Scientist: How can an antibody cover exposed greasy side chains while also satisfying the charges and backbone groups around them? That is the problem posed by this site on a DUF397 domain-containing protein from Micromonosporaceae.

The target is: MSEKETGRRWVTAQACESAHCVEVCFDGPSVLVRNSQEPDGPWLTFDREEWRVFCAAVATGEFRD

The starting antibody Fv, numbered sequentially along each chain, is: VH: EVHLLESGGNLVQPGGSLRLSCAASGFTVRIDDLSWVRQAPGKGLEWVSGVMGVLGFRDYADAVKGRFTITRDNSKNTLYLQMNSLRAEDTAIYYCAKEEWTSYGYTIASWGQGTLVTVSS VL: DIQMTQSPSSLSASVGDRVTITCQASQDIYKFLAWYQQKPGKAPELRIYDASHLQTGVPSRFSGSGSGTDFTFTISSLQPEDIATYYCQQNGYLPYTFGPGTKVDIK

In silico complex, binder last:
């Protein structure tokens, strides 16, 4: 089932150059994250504040000890 | 405070190409969330494309998918829009926009002055 | 794509009048709604975000309300500098979409 049939719009990062990417869907109050190799597989669901905090932590290098 | 300056708008023939640039500057922190919004003469606003978050997730309006490519170069604080296979309906003022986080998502807090793209024979 | 509509398409009012503009989304967008003011010949400027919160520096005569599919933008006492076109925009679902705009004039 394609994302167009479900109405969800999955996006990838600028640096993604292969079919193997993290995909994100901004779905109103939720942010969904999936493996591009598993489009029908499970996704993780976060709220917008969780996503914002995660992005901020990535930007400051907290995950690159 | 973020300042946005667009350039590269020009007169081109249908089928032609242009590359728009948006130079970002100011006292604010990282420029992570940038987009292009266009406005055809006498018409309303249309979101064209955006780069979202530190990881640079990208999307495009359906009308420009496959023809336009958005690129963010953080080393130069510059956003680009490569526009190929231009059509008359792409004629518009193109604004660069900086989005900022709010409780419900990212909202355009700063706009550049715009650059005019005219596509005609 | 989420369709946004606005009413009215244009209006004329006197200085001091209360002006109300409505915006409807084709599906529930919660409070993912912003209002922009665009004066003739200029870039748009943010006035309201998150449906009801004033952007920094925006006069208190501007307000917004609503959630879900129905939203309202109000100027409590219209001033000459408020002549502009006002756009709503949903930012909850890609692609982000704008309403068609409401032109506000002084009569």
């Amino acid at each position: 089932m394609s994302e167009k049939e479900t109405g969800r719009r999955w996006v990838t990062a600028q640096a993604c150059e292969s079919a193997h990417c993290v995909e994100v869907c901004f779905d109103g109050p939720s942010v969904l994250v999936r493996n591009s190799q598993e489009p029908d597989g499970p996704w993780l669901t976060f709220d917008r504040e969780e996503w914002r905090v995660f992005c901020a932590a990535v930007a400051t290098g907290e995950f690159r000890d | 405070e973020v300042h946005l300056l667009e350039s590269g708008g020009n007169l081109v023939q249908p089928g032609g190409s242009l590359r728009l640039s948006c130079a970002a500057s100011g006292f604010t922190v990282r420029i992570d969330d940038l987009s292009w919004v266009r406005q055809a003469p006498g018409k309303g606003l249309e979101w064209v494309s955006g780069v979202m978050g530190v990881l640079g997730f990208r999307d495009y309006a359906d009308a420009v998918k496959g023809r336009f490519t958005i690129t963010r170069d953080n080393s130069k604080n510059t956003l680009y829009l490569q526009m190929n296979s231009l059509r008359a309906e792409d004629t518009a003022i193109y604004y660069c926009a900086k989005e900022e986080w709010t409780s419900y998502g990212y909202t355009i807090a700063s706009w550049g002055q715009g650059t005019l793209v005219t596509v005609s024979s | 794509d989420i369709q946004m509509t606005q009413s009215p398409s244009s209006l004329s009012a006197s200085v001091g009048d209360r002006v109300t503009i409505t915006c409807q989304a084709s599906q529930d967008i919660y409070k993912f709604l912003a209002w922009y003011q665009q004066k003739p010949g200029k870039a748009p400027e943010l006035r309201i975000y998150d449906a009801s919160h004033l952007q920094t520096g925006v006069p208190s005569r501007f307000s917004g309300s609503g959630s879900g599919t129905d939203f309202t933008f109000t100027i409590s006492s219209l001033q000459p500098e408020d002549i502009a076109t006002y756009y709503c925009q949903q930012n909850g679902y890609l692609p982000y979409t704008f309403g068609p705009g409401t032109k506000v004039d002084i009569k």

Colleague: Every structure and outcome here is computed, with no experimental confirmation. Heavy-chain CDR-H2 lies across the target's strand and helix residues, CDR-H3 meets its helical arginines, and the light chain covers its Gly28–Pro29 loop.

Scientist: The starting design is the current lead. What are heavy-chain p.Gly56Thr and light-chain p.Gly92Ala, p.Tyr93Pro and p.Pro95Arg likely to do to binding?

Colleague: They are predicted to diminish it greatly. No reliable pose emerges. In the lead, the two glycines make backbone hydrogen bonds to target Gln14 and Gly28, and the new arginine replaces a proline lying against target Arg9. Backbone strain and charge repulsion are both plausible.

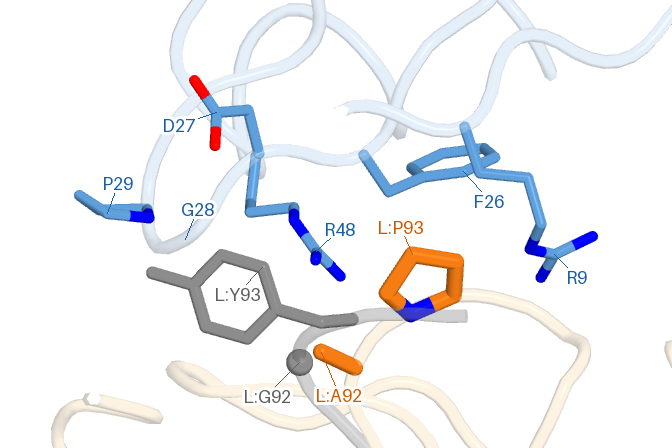
Light-chain p.Tyr93Pro and p.Gly92Ala near target Asp27, Gly28 and Arg48, with old side chains gray, new ones orange and target residues blue. Each close-up shows one of several predicted models, with close polar atoms joined by dashes; the text counts only contacts that most of the models share.

Scientist: How do heavy-chain p.Asp59Glu and p.Trp101His, with light-chain p.Phe32Asp and p.Pro95Trp, alter the interaction?

Colleague: It is predicted to weaken sharply, with no trustworthy placement. The lead's heavy-chain Asp59 forms a salt bridge with target Arg9, while heavy-chain Trp101 and light-chain Phe32 flank target Arg48. Replacing both aromatics may sacrifice too much packing.

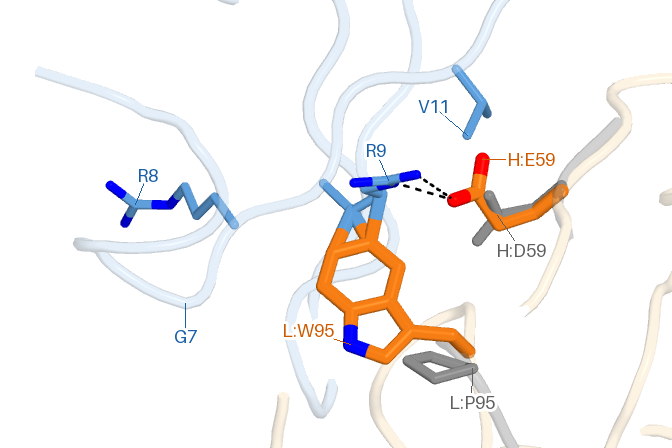
Heavy-chain p.Asp59Glu and light-chain p.Pro95Trp near target Arg9 and Val11.

Scientist: Is binding preserved, improved or reduced following heavy-chain p.Phe57Asn and light-chain p.Gly92Ile?

Colleague: Much reduced, in the prediction, and the pose is uncertain. Heavy-chain Phe57 normally covers a patch including target Val11, Val24 and Trp51, which a small polar amide probably suits poorly.

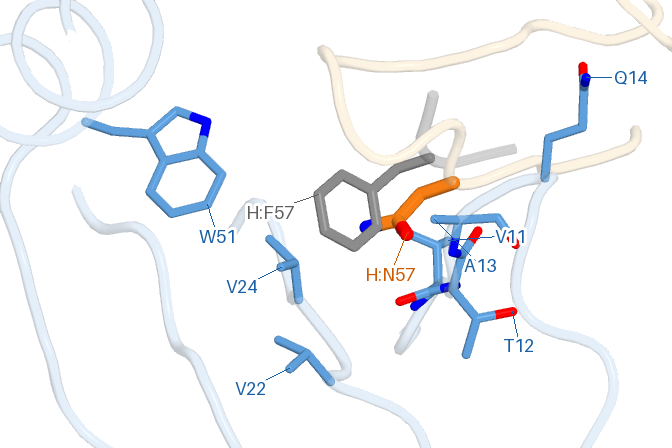
Heavy-chain p.Phe57Asn, laid onto the earlier design's pose, near target Val11, Val24 and Trp51.

Scientist: Assume heavy-chain p.Leu55Tyr, p.Gly56Leu and p.Phe57Leu, plus light-chain p.Tyr30Asp. Is binding predicted to drop or rise?

Colleague: It's predicted to drop. Heavy-chain Tyr55 extends beyond target Val58 to Trp51, Phe54 and Cys55. Heavy-chain Leu57 trades target Trp51 for Phe26, and heavy-chain Leu56 keeps its backbone bond. However, light-chain Asp30 only grazes target Pro29, and losing that ring contact may offset the gains.

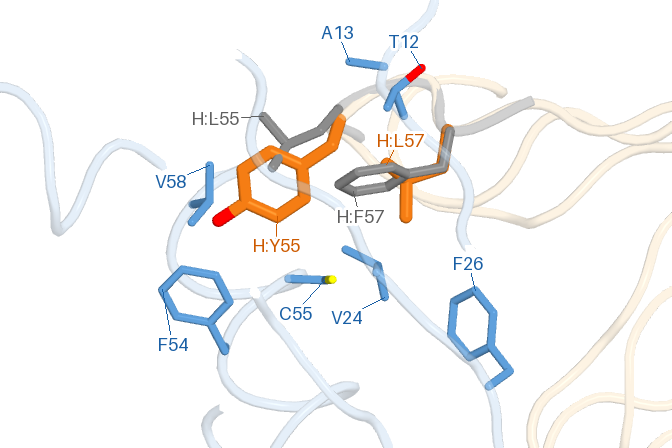
Heavy-chain p.Phe57Leu and p.Leu55Tyr near target Val24, Phe26, Phe54 and Val58.

Scientist: Better, worse or a tie: heavy-chain p.Val54Trp with light-chain p.Phe32Ser?

Colleague: Worse, as modelled. Light-chain Ser32 hardly reaches the target loop that phenylalanine covers. Heavy-chain Trp54 keeps target Ala59 but loses Val58, and hydrogen bonds to target Thr12 and Gln14 disappear, suggesting that the bulk displaces CDR-H2.

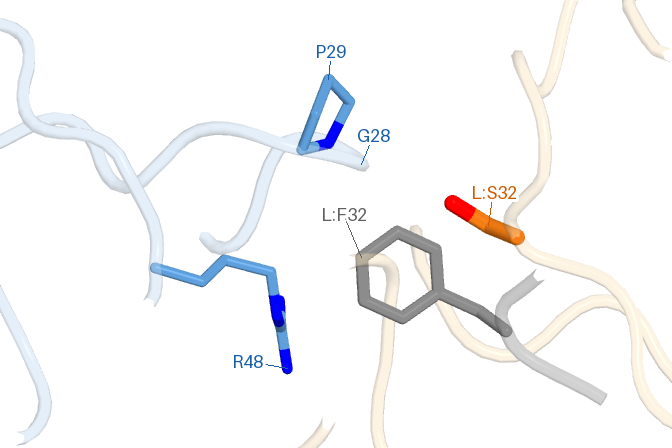
Light-chain p.Phe32Ser near target Gly28, Pro29 and Arg48.

Scientist: How does a variant with heavy-chain p.Leu55Ile and p.Gly56Arg and light-chain p.Tyr30Glu and p.Gly92Ala compare in affinity?

Colleague: It is expected to fall far short of the current lead. Without a dependable pose, the cause is unclear, though both backbone-bonding glycines are replaced, along with the ring against target Pro29.

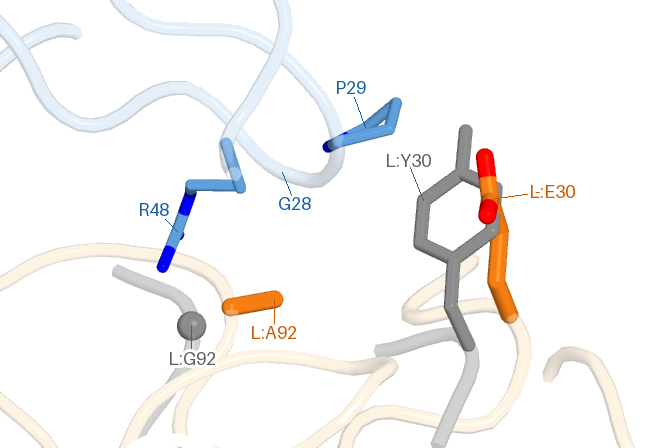
Light-chain p.Gly92Ala and p.Tyr30Glu near target Gly28, Pro29 and Arg48.

Scientist: What are heavy-chain p.Gly56Ala, p.Phe57Gln and p.Asp59Tyr, with light-chain p.Phe32Ile, likely to do?

Colleague: They are expected to weaken binding severely. The variant finds no convincing position. It gives up both the hydrophobic cover over target Val24 and an acid paired with target Arg9, and either could matter.

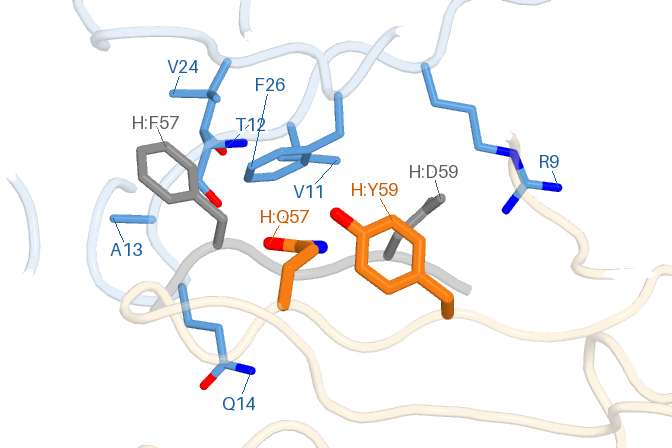
Heavy-chain p.Phe57Gln and p.Asp59Tyr near target Arg9, Val11 and Val24.

Scientist: How do heavy-chain p.Leu55Val and light-chain p.Tyr93Gln change the interaction?

Colleague: The modelled interaction is greatly diminished. The shorter heavy-chain Val55 leaves target Val58 for Ala13. Light-chain Gln93 merely brushes target Phe26 and Asp27, whereas tyrosine rests on Asp27 and Gly28. Both swaps seem to thin the packing.

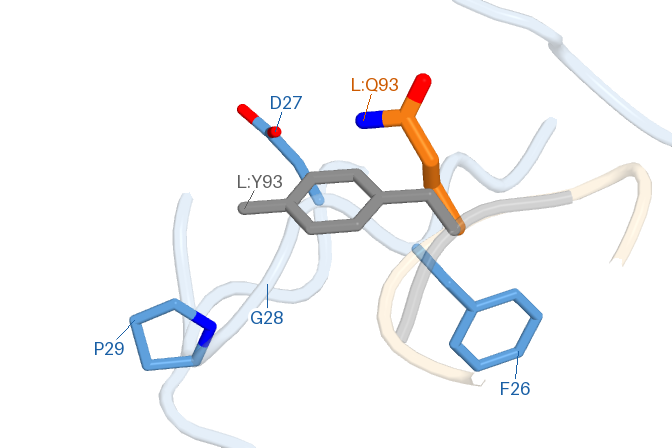
Light-chain p.Tyr93Gln near target Phe26, Asp27 and Gly28.

Scientist: Do heavy-chain p.Thr28Asp and p.Arg58Ile preserve, improve or reduce binding?

Colleague: They improve predicted binding, making this the current lead. Heavy-chain position 28, in CDR-H1, has no lasting target contact either way. Heavy-chain Ile58 keeps arginine's backbone bond to target Thr12 and its packing against Gln14. Elsewhere, heavy-chain Met52 gains target Phe26, and heavy-chain Trp101 gains target Glu49. The swapped residues' own contacts don't explain the gain, though less positive charge may suit this arginine-bearing site.

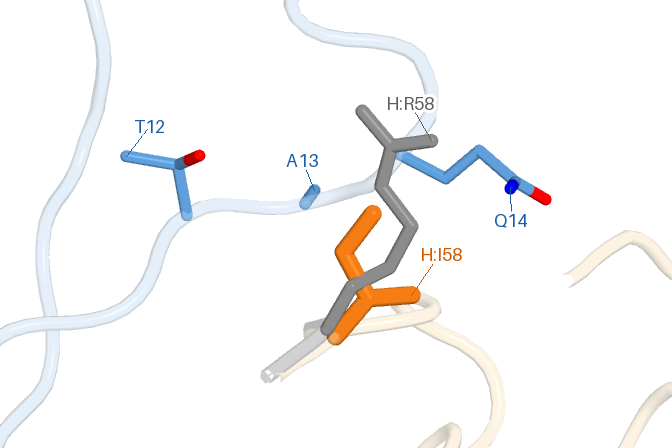
Heavy-chain p.Arg58Ile near target Thr12, Ala13 and Gln14.

Scientist: Suppose that lead takes heavy-chain p.Phe57Asn and light-chain p.Gly92Ser. Which way does binding move?

Colleague: It's predicted to drop steeply. Heavy-chain Asn57 hydrogen-bonds to the backbone of target Val11 but loses Trp51. Light-chain Ser92 keeps the bond to target Gly28 but loses the one to Arg48. The new polar contact apparently cannot repay those losses.

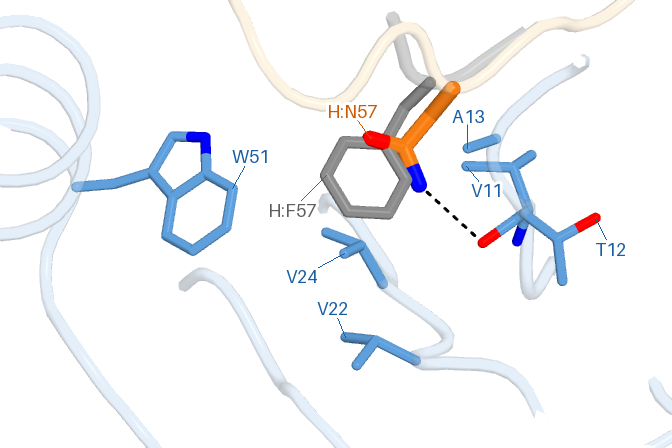
Heavy-chain p.Phe57Asn near target Val11, Val24 and Trp51.

Scientist: Is heavy-chain p.Ile58Phe with light-chain p.Tyr30Phe, p.Phe32Ile and p.Tyr93Ile better, worse or a tie?

Colleague: Worse, by prediction. Heavy-chain Phe58 adds packing against target Thr12 and Ala13, and light-chain Phe30 adds target Gly28. But light-chain Ile32 loses target Arg48, and light-chain Ile93 loses target Gly28. Branched side chains may cover this loop less well than flat rings.

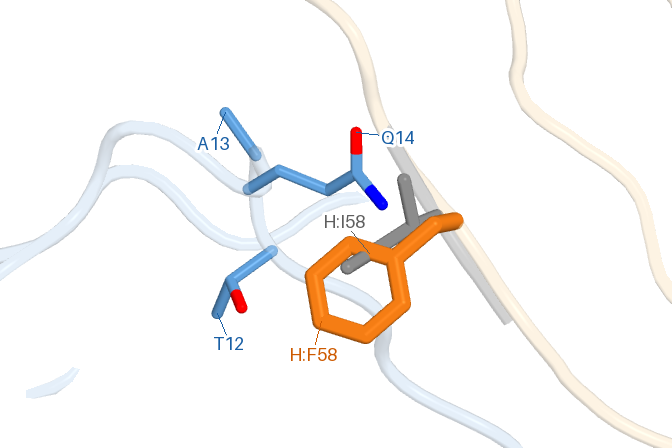
Heavy-chain p.Ile58Phe near target Thr12, Ala13 and Gln14.

Scientist: How does heavy-chain p.Asp59Pro with light-chain p.Leu94Glu compare with the current lead?

Colleague: Its computed affinity falls well short. Proline removes a salt bridge to target Arg9, and the neighbouring backbone bonds to target Thr12 and Arg9 vanish too, perhaps because its ring distorts the strand. Light-chain Glu94 leaves target Phe26 for Arg9 without forming a replacement bridge.

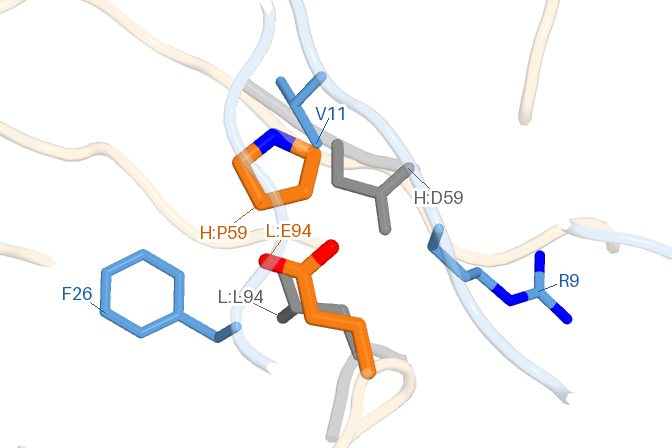
Light-chain p.Leu94Glu and heavy-chain p.Asp59Pro near target Arg9, Val11 and Phe26.

Scientist: What is the likely effect of heavy-chain p.Leu55His, p.Phe57Leu and p.Tyr106Ile, with light-chain p.Tyr93Gly?

Colleague: Binding is predicted to be much weaker. No credible pose remains, so blame is hard to assign. Glycine strips away the ring over target Asp27 and Gly28, and histidine brings polarity to a position facing target Val58.

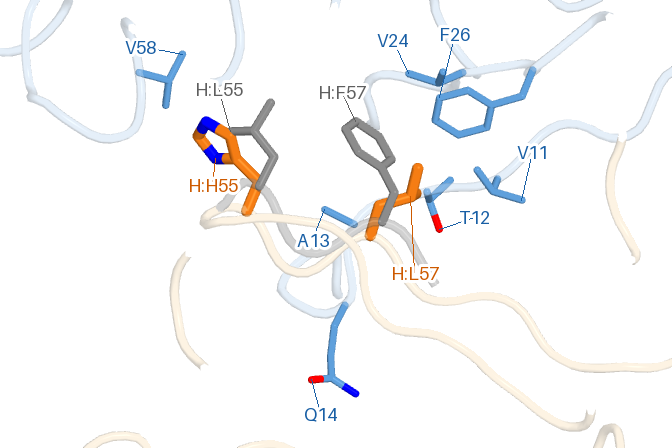
Heavy-chain p.Phe57Leu and p.Leu55His, laid onto the earlier design's pose, near target Val24, Phe26 and Val58.

Scientist: How do heavy-chain p.Leu55Phe, p.Phe57Leu and p.Gly105Ile, with light-chain p.Tyr30Phe, alter the interaction?

Colleague: It is predicted to strengthen, and this variant becomes the current lead. Heavy-chain Phe55 spreads from target Val58 across Trp51, Phe54 and Cys55, while heavy-chain Leu57 exchanges target Trp51 for Phe26. Heavy-chain Ile105 rests against target Arg48, which glycine scarcely reaches, and light-chain Phe30 stays on target Pro29. The earlier tyrosine–leucine pair packs similarly yet fares worse, so the accompanying swaps may matter, and none earns the credit alone.

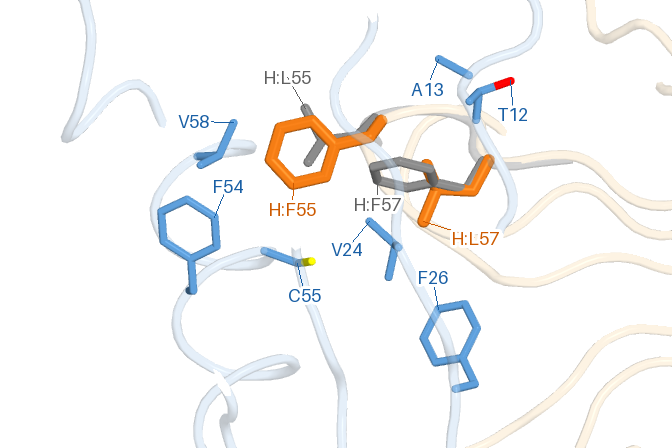
Heavy-chain p.Phe57Leu and p.Leu55Phe near target Val24, Phe26, Phe54, Cys55 and Val58.

Scientist: Is binding preserved, improved or reduced after heavy-chain p.Trp101Phe and p.Ile105Asp?

Colleague: Reduced, the prediction says. The smaller ring keeps target Arg48 but loses Glu49 and Arg52. Heavy-chain Asp105 makes no stable contact, despite the nearby positive charge. These arginines seem to reward broad packing more than a nearby acid.

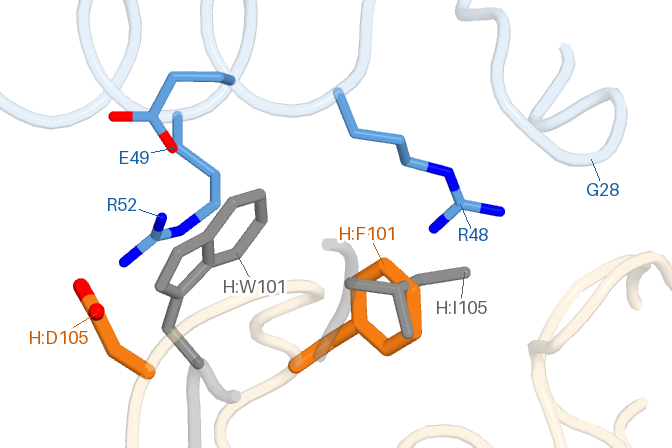
Heavy-chain p.Trp101Phe and p.Ile105Asp near target Arg48, Glu49 and Arg52.

Scientist: Assume heavy-chain p.Arg30Asp and p.Ile31Ser, with light-chain p.Gly92Met and p.Pro95Gln. Does predicted binding rise or drop?

Colleague: It drops heavily in the model. The heavy-chain swaps lose only glancing contacts with target Ala59, and light-chain Gln95 still meets target Arg9. Light-chain Met92 lies against target Gly28 and Pro29 but loses the Gly28 backbone bond. Light-chain Phe30 and Phe32 each lose a contact there, suggesting crowding.

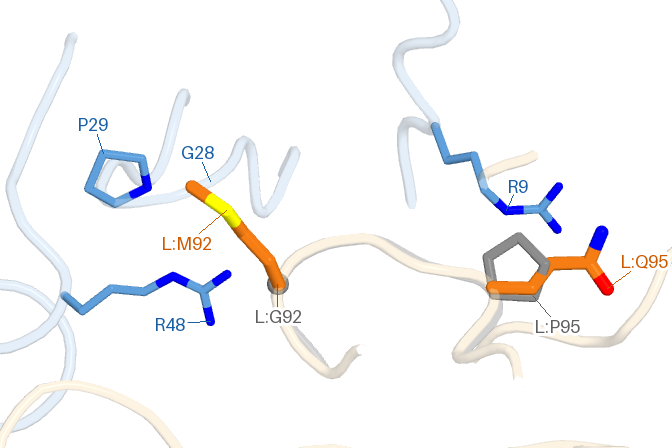
Light-chain p.Gly92Met and p.Pro95Gln near target Arg9, Gly28, Pro29 and Arg48.

Scientist: Better, worse or a tie for heavy-chain p.Ile31Tyr, p.Leu57Val and p.Tyr104Ser, with light-chain p.Phe32Trp?

Colleague: Far worse, as computed. Heavy-chain Tyr31 gains packing against target Ala59, while heavy-chain Ser104 and light-chain Trp32 keep their predecessors' contacts. Heavy-chain Val57 loses target Val24 and Phe26, so it is probably too short for that patch.

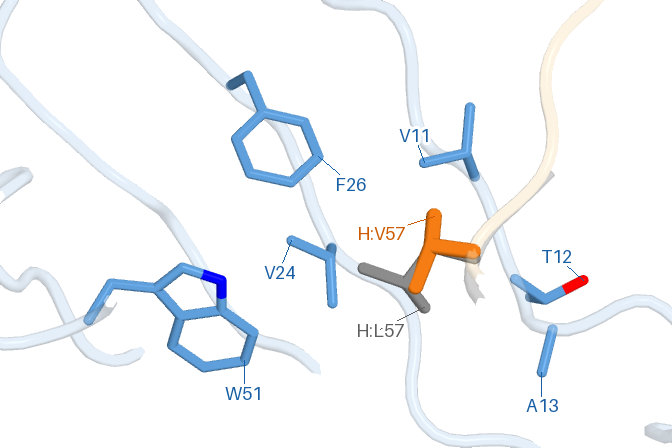
Heavy-chain p.Leu57Val near target Val11, Val24 and Phe26.

Scientist: Which design comes out best overall?

Colleague: The one carrying heavy-chain p.Thr28Asp, p.Leu55Phe, p.Phe57Leu, p.Arg58Ile and p.Gly105Ile, plus light-chain p.Tyr30Phe. It is predicted to bind far better than the start, with moderate confidence in its interface.

Its sequence is: VH: EVHLLESGGNLVQPGGSLRLSCAASGFDVRIDDLSWVRQAPGKGLEWVSGVMGVFGLIDYADAVKGRFTITRDNSKNTLYLQMNSLRAEDTAIYYCAKEEWTSYIYTIASWGQGTLVTVSS VL: DIQMTQSPSSLSASVGDRVTITCQASQDIFKFLAWYQQKPGKAPELRIYDASHLQTGVPSRFSGSGSGTDFTFTISSLQPEDIATYYCQQNGYLPYTFGPGTKVDIK

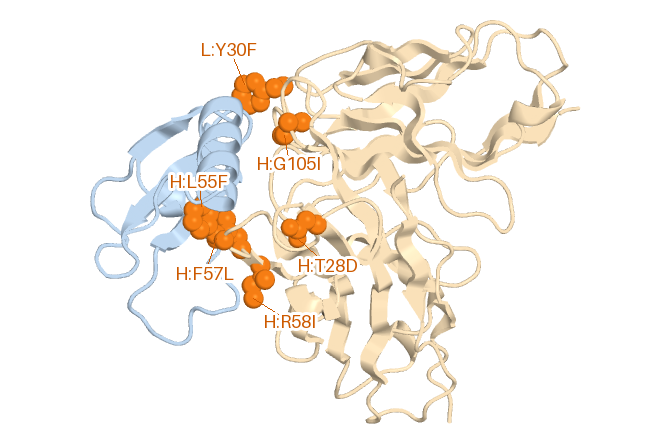
The whole final complex, with the target pale blue, the binder pale orange and side chains that differ from the start as orange spheres.

Scientist: So what does this target want from a binder?

Colleague: The predictions favor substantial hydrophobic side chains in heavy-chain CDR-H2: phenylalanine at 55 against the target helix, and leucine at 57 reaching target Val24 and Phe26. Beside them, they favor heavy-chain Gly56 and Ile58 making backbone bonds to target Gln14 and Thr12, and heavy-chain Asp59 pairing with target Arg9. Heavy-chain Trp101 and Ile105 supply packing around target Arg48. In the light chain, they favor aromatic rings at 30, 32 and 93 around the target's Gly28–Pro29 loop, with glycine at 92 preserving both backbone bonds.

They disfavor short or polar residues at heavy-chain 55 and 57, replacing heavy-chain Asp59, adding any of the tested side chains at light-chain 92, and trading packing for acids. Because every variant combines swaps, these preferences remain inferences.